The target is 6-carboxytetrahydropterin synthase QueD from Ignisphaera aggregans: MRYRVGVREYFSAAHRIENHQGPCRNLHGHTYIVDVEVESNSLSEMNMVIDIILLKKIARDAIEVLDHTYLNEVFRDKNVTSELIATYILERICTSLKALGITFLGIKVRIYESPTSWIEVEYP

The starting antibody Fv, with its heavy (HC) and light (LC) chains each numbered sequentially: VH: EVHLVESGGALVKPGGSLKLSCAASGFNFRAAILSWVRQTPDKRLEWVATIFFNKKEKYYPDSVKGQFTISRDNAKNTLYLQMSSLKSEDTAMYYCSILDPDDNTYWGQGTSVTVSS VL: DVLMTQTPLSLPVSLGDQASISCKSSQSLRYGGGGAYLEWYLQKPGQSPKLLVYKTSNNASGVPDRFSGSGSGTDFTLKISRVEAEDLGTYYCFQHLVEYRAFGGGTKLEIK

The two are predicted to dock like this:
Amino acid sequence: MRYRVGVREYFSAAHRIENHQGPCRNLHGHTYIVDVEVESNSLSEMNMVIDIILLKKIARDAIEVLDHTYLNEVFRDKNVTSELIATYILERICTSLKALGITFLGIKVRIYESPTSWIEVEYP
Amino acid sequence: EVHLVESGGALVKPGGSLKLSCAASGFNFRAAILSWVRQTPDKRLEWVATIFFNKKEKYYPDSVKGQFTISRDNAKNTLYLQMSSLKSEDTAMYYCSILDPDDNTYWGQGTSVTVSS
Amino acid sequence: DVLMTQTPLSLPVSLGDQASISCKSSQSLRYGGGGAYLEWYLQKPGQSPKLLVYKTSNNASGVPDRFSGSGSGTDFTLKISRVEAEDLGTYYCFQHLVEYRAFGGGTKLEIK
Repeated sequence: MRYRVGVREYFSAAHRIENHQGPCRNLHGHTYIVDVEVESNSLSEMNMVIDIILLKKIARDAIEVLDHTYLNEVFRDKNVTSELIATYILERICTSLKALGITFLGIKVRIYESPTSWIEVEYP
Repeated sequence: EVHLVESGGALVKPGGSLKLSCAASGFNFRAAILSWVRQTPDKRLEWVATIFFNKKEKYYPDSVKGQFTISRDNAKNTLYLQMSSLKSEDTAMYYCSILDPDDNTYWGQGTSVTVSS
Repeated sequence: DVLMTQTPLSLPVSLGDQASISCKSSQSLRYGGGGAYLEWYLQKPGQSPKLLVYKTSNNASGVPDRFSGSGSGTDFTLKISRVEAEDLGTYYCFQHLVEYRAFGGGTKLEIK
């Protein structure tokens, strides 16, 4: 059996991309939709991959640091992209799961910039 | 290079209060989960608090719940432990420790708290 | 709370011997699809504890391959294949499971 549990969260933040073509050269506010998924081939003593309420707390904890921020200050000296943001969120979720002693087969983070465009990062 | 420096340990009378600090450098503090661990005179290790990224997610063992408060200041790269109603069994060396995203765990050198009349 | 019982409390060895330290938890540490998050630490006199093994069987950076961790469920073991003088000190197992975190009582590895 292979199980997946996912939650959807969102945050709003601003960023500026210098030397980027098109409208992203100036300061932009953006709402990000973030999907977080944990995969496992086994269940806990409570017959869950992870408690969904707990997974929501983990995802919100990782994302809330970014909410209502200027992302260029978070990612100093880097071109802020959805890939960098997704990796940042994934690393924090991974650290939280480790700190809680929750093992997993995989973690996915998907960030939507629009209803039709997204970037996904997976670990491993 | 990772540096953790605990401070604020003292000799305190029973019932007193004390606030410990842990100054951190050499790593991404905002990306770390932070804990306090104490070592009692008999060399037993006891976890006493953990704090996650958003400052609201905190965990304590029953032995210190309601007595200790962990907090973090991400702007100052500093971890705190507020201790109140101190008892003789709280006498210990207090260490801060961190877990970062790269599976590294680091410990400071500790600060000594003695609760004695 | 999860109780960790570590045995033996003291382990006298000669240099070059194999050593084995046991850690038992009061409930299963298995959660999810990987191994259990059970760690081993070594504390030398006058120093803070240092991580040797994480997630039951993974050696931390710089830890020699003579250290090996194993186990599952409630029973975990740390083995040292050939004890060297630098291995002497007190060993602790440590678990974390959701809101609970606990150390074992410690095993002093010493020359006899």

All structures here are modeled, so every effect on binding is a prediction rather than a measurement.

Trial 1. There is reason to expect that LC p.Gly35Val with LC p.Leu97Met makes binding far weaker. In the starting design, the first incumbent, LC Gly35 (CDR-L1) hydrogen-bonds through its backbone to target Thr103, and LC Leu97 (CDR-L3) grazes target Leu100 and Gly101. The variant cannot be placed reliably, and neither edit can be singled out.

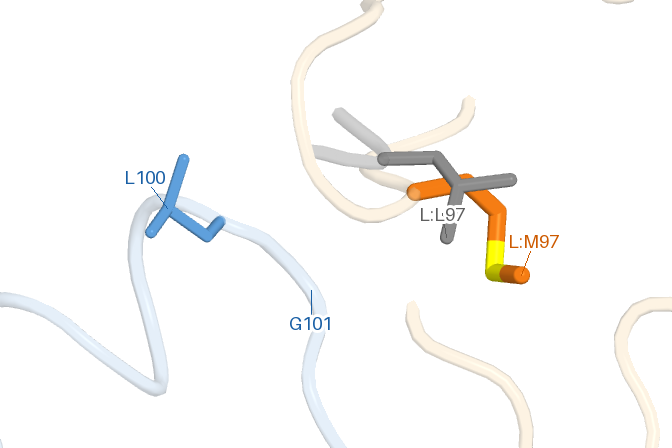
LC p.Leu97Met near target Leu100 and Gly101, with the old side chain gray, the new one orange and target residues blue. Throughout, dashed lines are the polar contacts of just the one model drawn; a bond that most other predictions lack is treated as absent in the text.

Trial 2. The HC p.Phe52Lys variant shows greatly reduced predicted binding. This CDR-H2 phenylalanine rests on target Ser96, Ala99 and Leu100, whereas lysine yields no dependable complex. That largely nonpolar helical patch probably needs a broad hydrophobic partner.

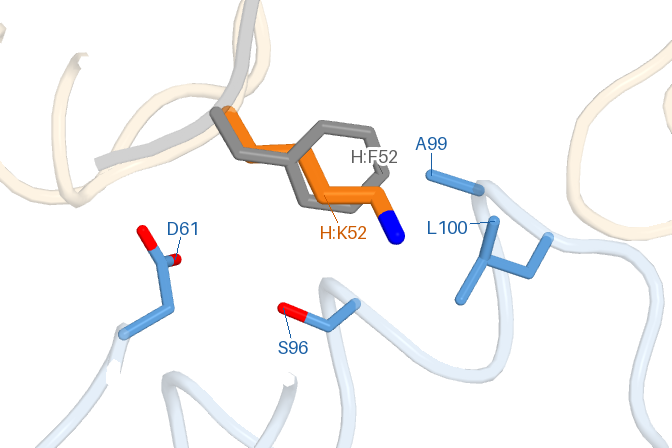
HC p.Phe52Lys overlaid on the incumbent's pose, with target Ser96, Ala99 and Leu100.

Trial 3. Put simply, HC p.Phe53Tyr, LC p.Gly33Arg and LC p.Gly35Arg are predicted to make this binder stick far less tightly. HC Phe53 lies against target Asp61, Arg92 and Thr95, and both glycine backbones bond to target Thr103. The variant's placement is uncertain; arginines may crowd the closely fitting CDR-L1.

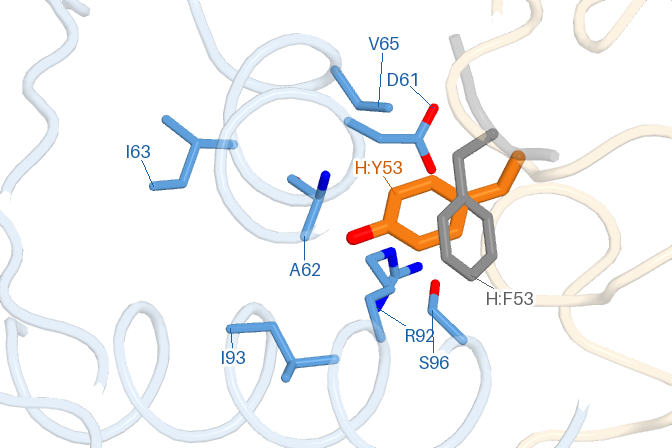
HC p.Phe53Tyr overlaid on the incumbent's pose, with target Asp61, Val65 and Arg92.

Trial 4. There is reason to expect that HC p.Phe52Leu makes binding far weaker. Leucine is nonpolar, yet like lysine it gives no trustworthy complex. The ring's size and flat shape apparently matter too.

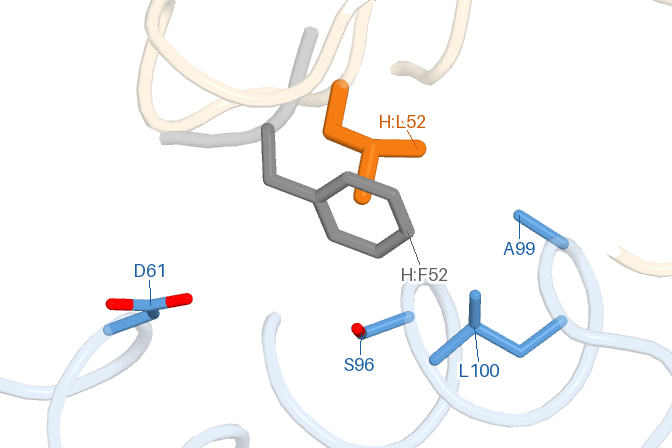
HC p.Phe52Leu near target Ser96, Ala99 and Leu100.

Trial 5. The variant with HC p.Pro101Trp and LC p.Gly33Arg shows greatly reduced predicted binding. HC Pro101 (CDR-H3) only skims target Thr95 and Lys98, while the LC Gly33 backbone bonds to target Ser40 and Thr103. Both edits add bulk, but without a reliable model the cause stays open.

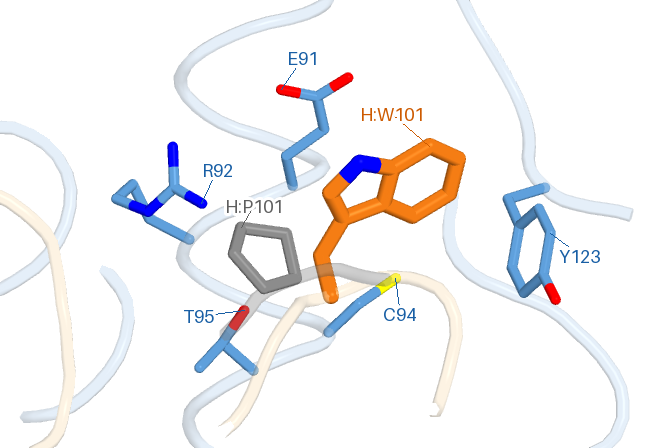
HC p.Pro101Trp near target Glu91, Cys94 and Tyr123.

Trial 6. Put simply, HC p.Pro101Phe is predicted to make this binder stick more tightly, and it joins the incumbent. Phenylalanine reaches target Glu91, Cys94 and Tyr123, and its backbone bonds to target Thr95 and Lys98. Covering surface that proline leaves unused seems to outweigh some lost CDR-H2 contacts.

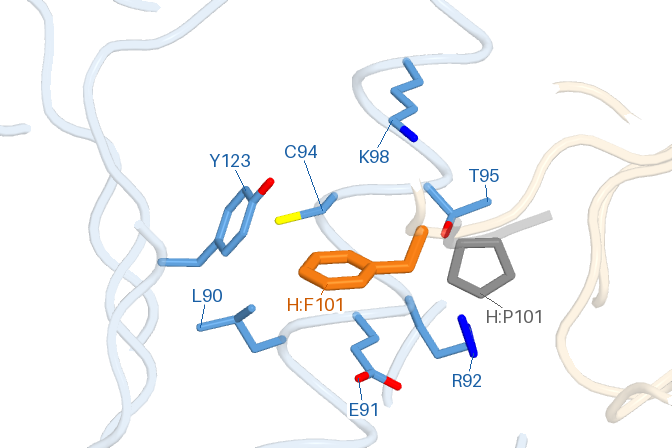
HC p.Pro101Phe near target Glu91, Cys94, Thr95, Lys98 and Tyr123.

Trial 7. There is reason to expect that HC p.Phe52Leu, LC p.Tyr31Thr and LC p.Leu97Trp make binding far weaker. LC Tyr31 leans on target Ile102 and LC Leu97 brushes target Leu100, but their replacements cannot be located confidently. Given trial 4, losing HC Phe52 could be explanation enough.

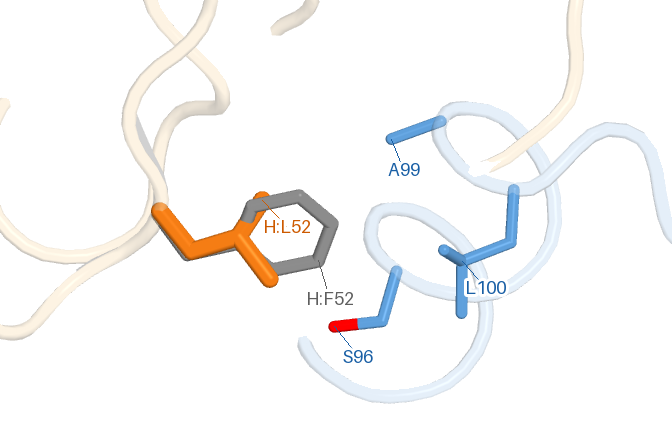
HC p.Phe52Leu overlaid on the incumbent's pose, with target Ser96, Ala99 and Leu100.

Trial 8. The HC p.Phe101Trp variant shows reduced predicted binding. Tryptophan keeps the position's backbone bonds and its contact with target Glu91 and Tyr123, but loses target Cys94. Neighboring HC Asp102 loses its backbone bond to target Lys98. The larger ring probably fits less snugly.

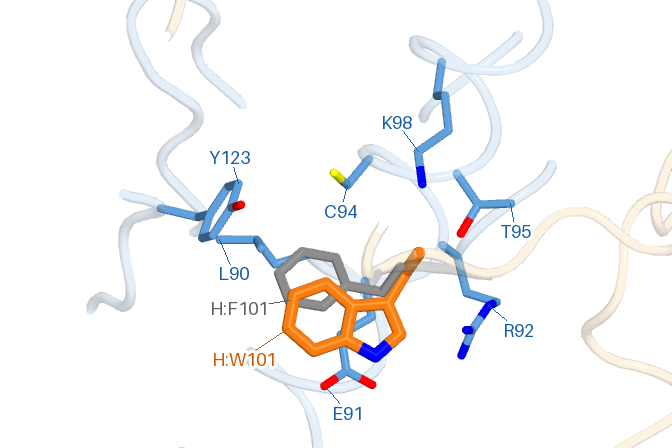
HC p.Phe101Trp near target Glu91, Cys94 and Tyr123.

Trial 9. Put simply, HC p.Leu99His, LC p.Gly33Glu and LC p.Tyr37Gly are predicted to leave this binder sticking much as before, so the incumbent stays. Both HC 99 and LC 37 give up packing, including on target Lys98. LC Glu33 may compensate, meeting target Leu105 and bonding through its backbone to target Ser42 and Thr103.

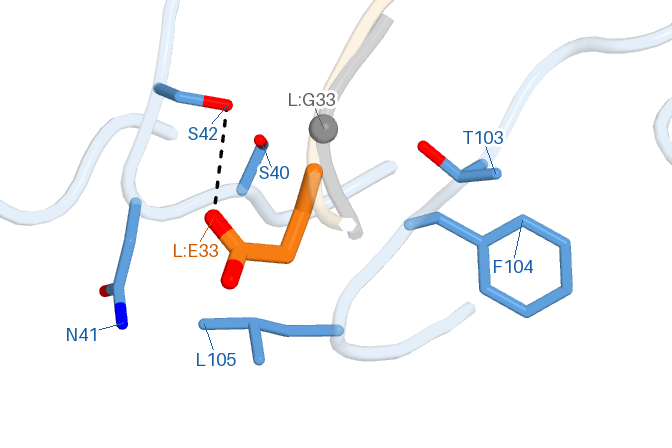
LC p.Gly33Glu near target Ser42, Thr103 and Leu105.

Trial 10. There is reason to expect that LC p.Arg101Ala makes binding far weaker. This CDR-L3 arginine hydrogen-bonds to the backbone of target Ala99, while alanine makes no lasting contact. The backbone bond between LC Val98 and target Leu100 also disappears, suggesting that arginine helps seat the loop.

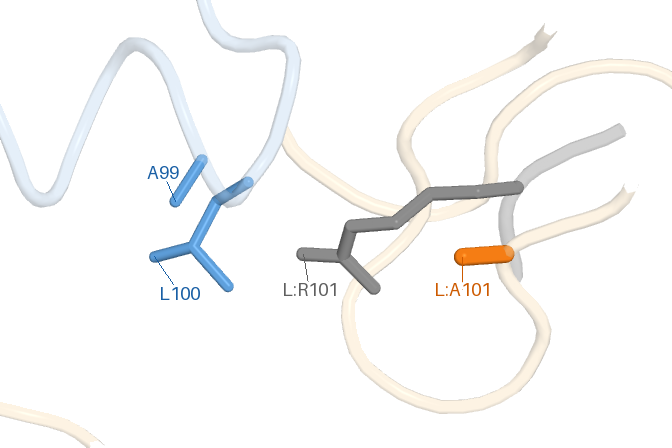
LC p.Arg101Ala near target Ala99 and Leu100.

Trial 11. The variant with HC p.Phe52Tyr, HC p.Asn54Lys and LC p.Tyr31Asp shows greatly reduced predicted binding. HC Lys54 gains salt bridges to target Asp61 and Glu64, but HC Tyr52 retains only target Ala99. LC Asp31 trades packing against target Ile102 for a backbone bond to target Ser42. The new charge pairs apparently cannot repay the lost packing.

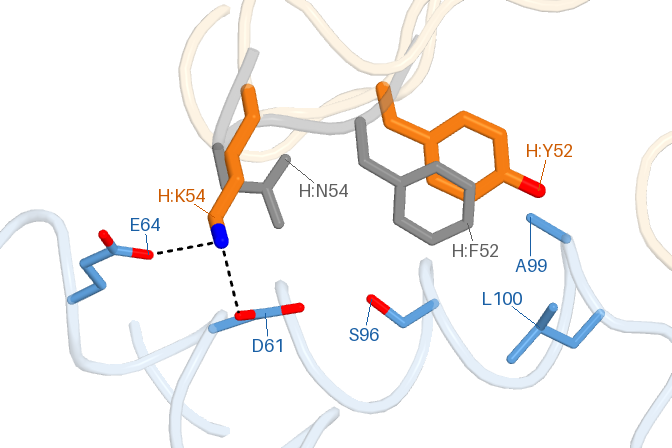
HC p.Phe52Tyr and HC p.Asn54Lys near target Asp61, Glu64, Ser96, Ala99 and Leu100.

Trial 12. Put simply, HC p.Asn54Ser and LC p.Gly32Asn are predicted to make this binder stick far more tightly, and both carry forward. The old residues make only glancing contact. HC Ser54 nestles against target Asp61 and Glu64, hydrogen-bonding to the former, while HC Lys56 regains a salt bridge to the latter. LC Asn32 lies against target Leu43 and Ser44 and bonds to target Ser42, Val49 and Thr103. Its amide, both donor and acceptor, seems suited to these loops, though the edits' shares cannot be separated.

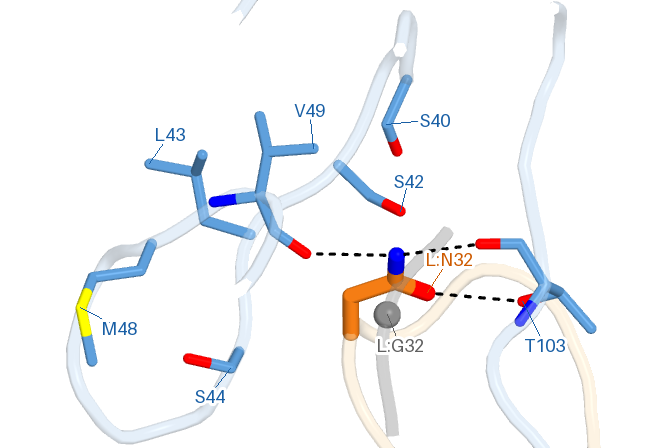
LC p.Gly32Asn near target Ser42, Leu43, Ser44, Val49 and Thr103.

Trial 13. There is reason to expect that LC p.Gly33Asp with LC p.His96Lys makes binding neither appreciably stronger nor weaker, and neither is kept. LC 33 remains marginal. In CDR-L3, LC Lys96 preserves histidine's packing against target Ala99 and its bond to the target Lys98 backbone, but not its bond to the Ala99 backbone.

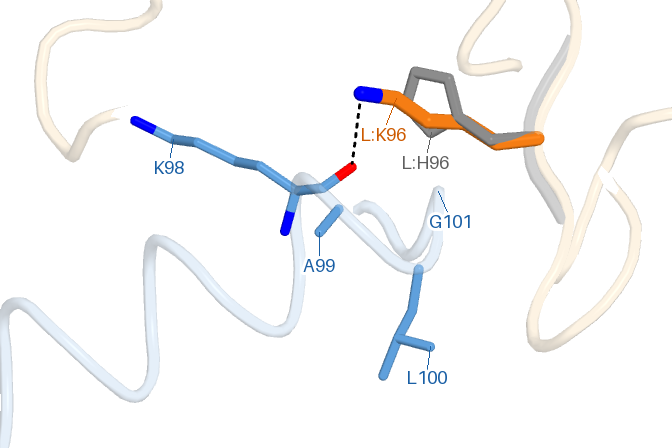
LC p.His96Lys near target Lys98 and Ala99.

Trial 14. The variant with HC p.Arg30Asp, HC p.Ala31Gly and LC p.His96Lys shows improved predicted binding and becomes the incumbent. Both CDR-H1 positions graze target Arg92 before and after, so swapping a positive charge for a negative one may help. LC Lys96 still rests on target Ala99 but lacks histidine's hydrogen bonds, and LC Gly35 regains its bond to target Thr103. These contacts do not clearly explain the gain.

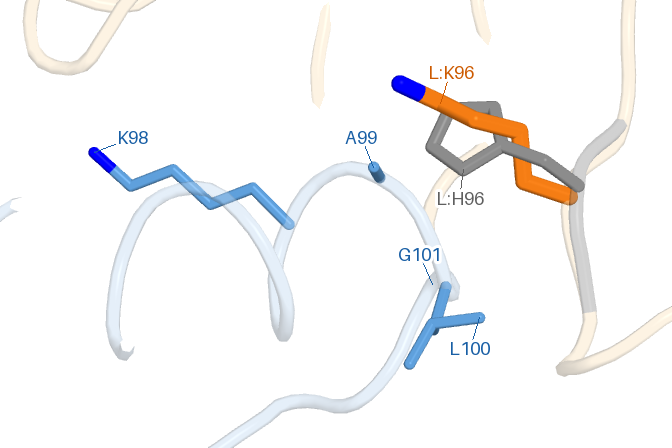
LC p.His96Lys near target Lys98, Ala99, Leu100 and Gly101.

Trial 15. Put simply, HC p.Tyr59Ser and HC p.Asp103Gly are predicted to leave this binder sticking about as before, and the incumbent stands. The tyrosine's faint contacts vanish, as does the aspartate's salt bridge to target Lys98. A bridge from HC Glu57 to target Lys57 may offset this.

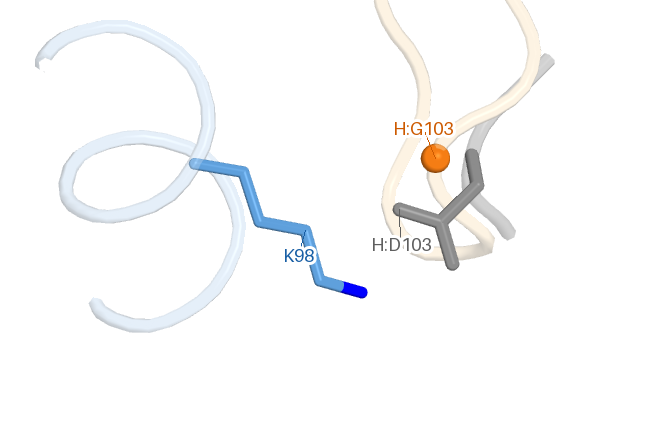
HC p.Asp103Gly near target Lys98.

Trial 16. There is reason to expect that HC p.Ser54Trp with LC p.Leu97Val makes binding far weaker. Tryptophan reaches target Val65 but loses serine's side-chain bond to target Asp61, and the bridge from HC Lys56 to target Glu64 breaks. LC 97 stays peripheral, so bulk at HC 54 is the likelier cause.

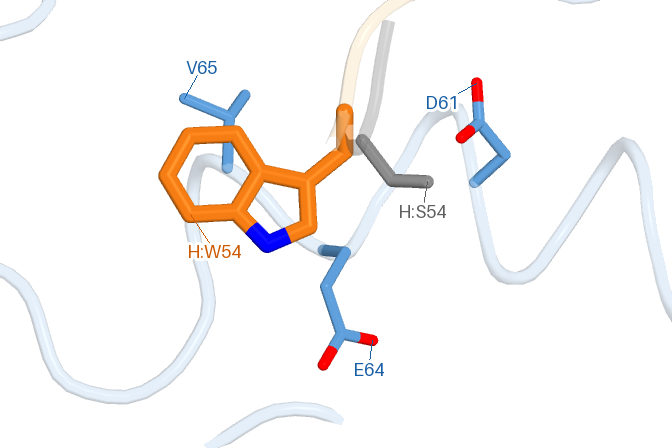
HC p.Ser54Trp near target Asp61, Glu64 and Val65.

Trial 17. The variant with HC p.Asp100Thr, HC p.Asp103Gln and LC p.Lys96Ile shows essentially unchanged predicted binding and is not kept. HC 100 remains marginal, and LC 96 shifts from target Ala99 to Leu100 and Gly101. HC 103 loses its salt bridge to target Lys98, which again looks dispensable.

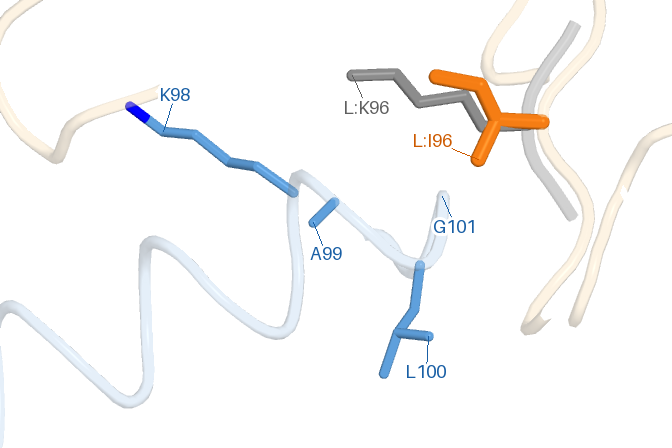
LC p.Lys96Ile near target Ala99, Leu100 and Gly101.

The best design is the incumbent from trial 14, with a confidently modeled interface and far better predicted binding than the start. It carries p.Arg30Asp, p.Ala31Gly, p.Asn54Ser and p.Pro101Phe on HC, and p.Gly32Asn and p.His96Lys on LC.

Its sequence: VH: EVHLVESGGALVKPGGSLKLSCAASGFNFDGAILSWVRQTPDKRLEWVATIFFSKKEKYYPDSVKGQFTISRDNAKNTLYLQMSSLKSEDTAMYYCSILDFDDNTYWGQGTSVTVSS VL: DVLMTQTPLSLPVSLGDQASISCKSSQSLRYNGGGAYLEWYLQKPGQSPKLLVYKTSNNASGVPDRFSGSGSGTDFTLKISRVEAEDLGTYYCFQKLVEYRAFGGGTKLEIK

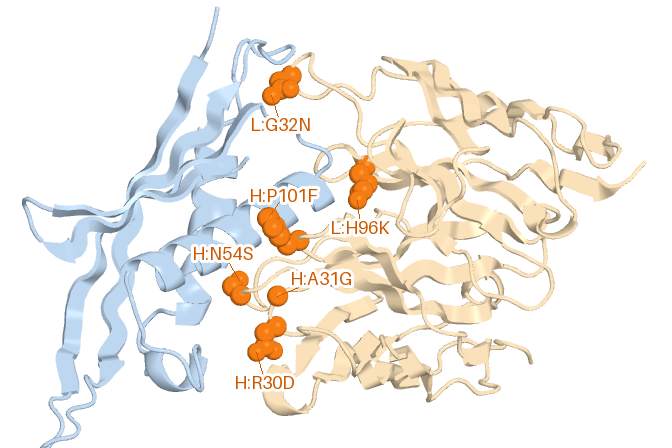
The final complex, with the target pale blue, the binder pale orange and side chains that differ from the start as orange spheres.

The predictions favor nonpolar cover for the target helix spanning Glu91 to Leu100, supplied by HC Ile33, Phe52, Phe53, Leu99 and Phe101. Phenylalanine is the best residue tried at both HC 52 and HC 101, and LC 101 favors an arginine that reaches the target Ala99 backbone. Compact hydrogen-bonding residues are favored as a pair: HC Ser54 at target Asp61 and Glu64, and LC Asn32 among the target loops around Ser42 and Thr103. LC 96 and HC 103 appear more tolerant.

The predictions disfavor replacing HC Phe52, shortening LC Arg101 to alanine and enlarging HC Phe101 to tryptophan. Less certainly, because these edits only come in combinations, they also disfavor large residues at HC 54, arginine at LC 33, and replacing LC Tyr31 or LC Gly35.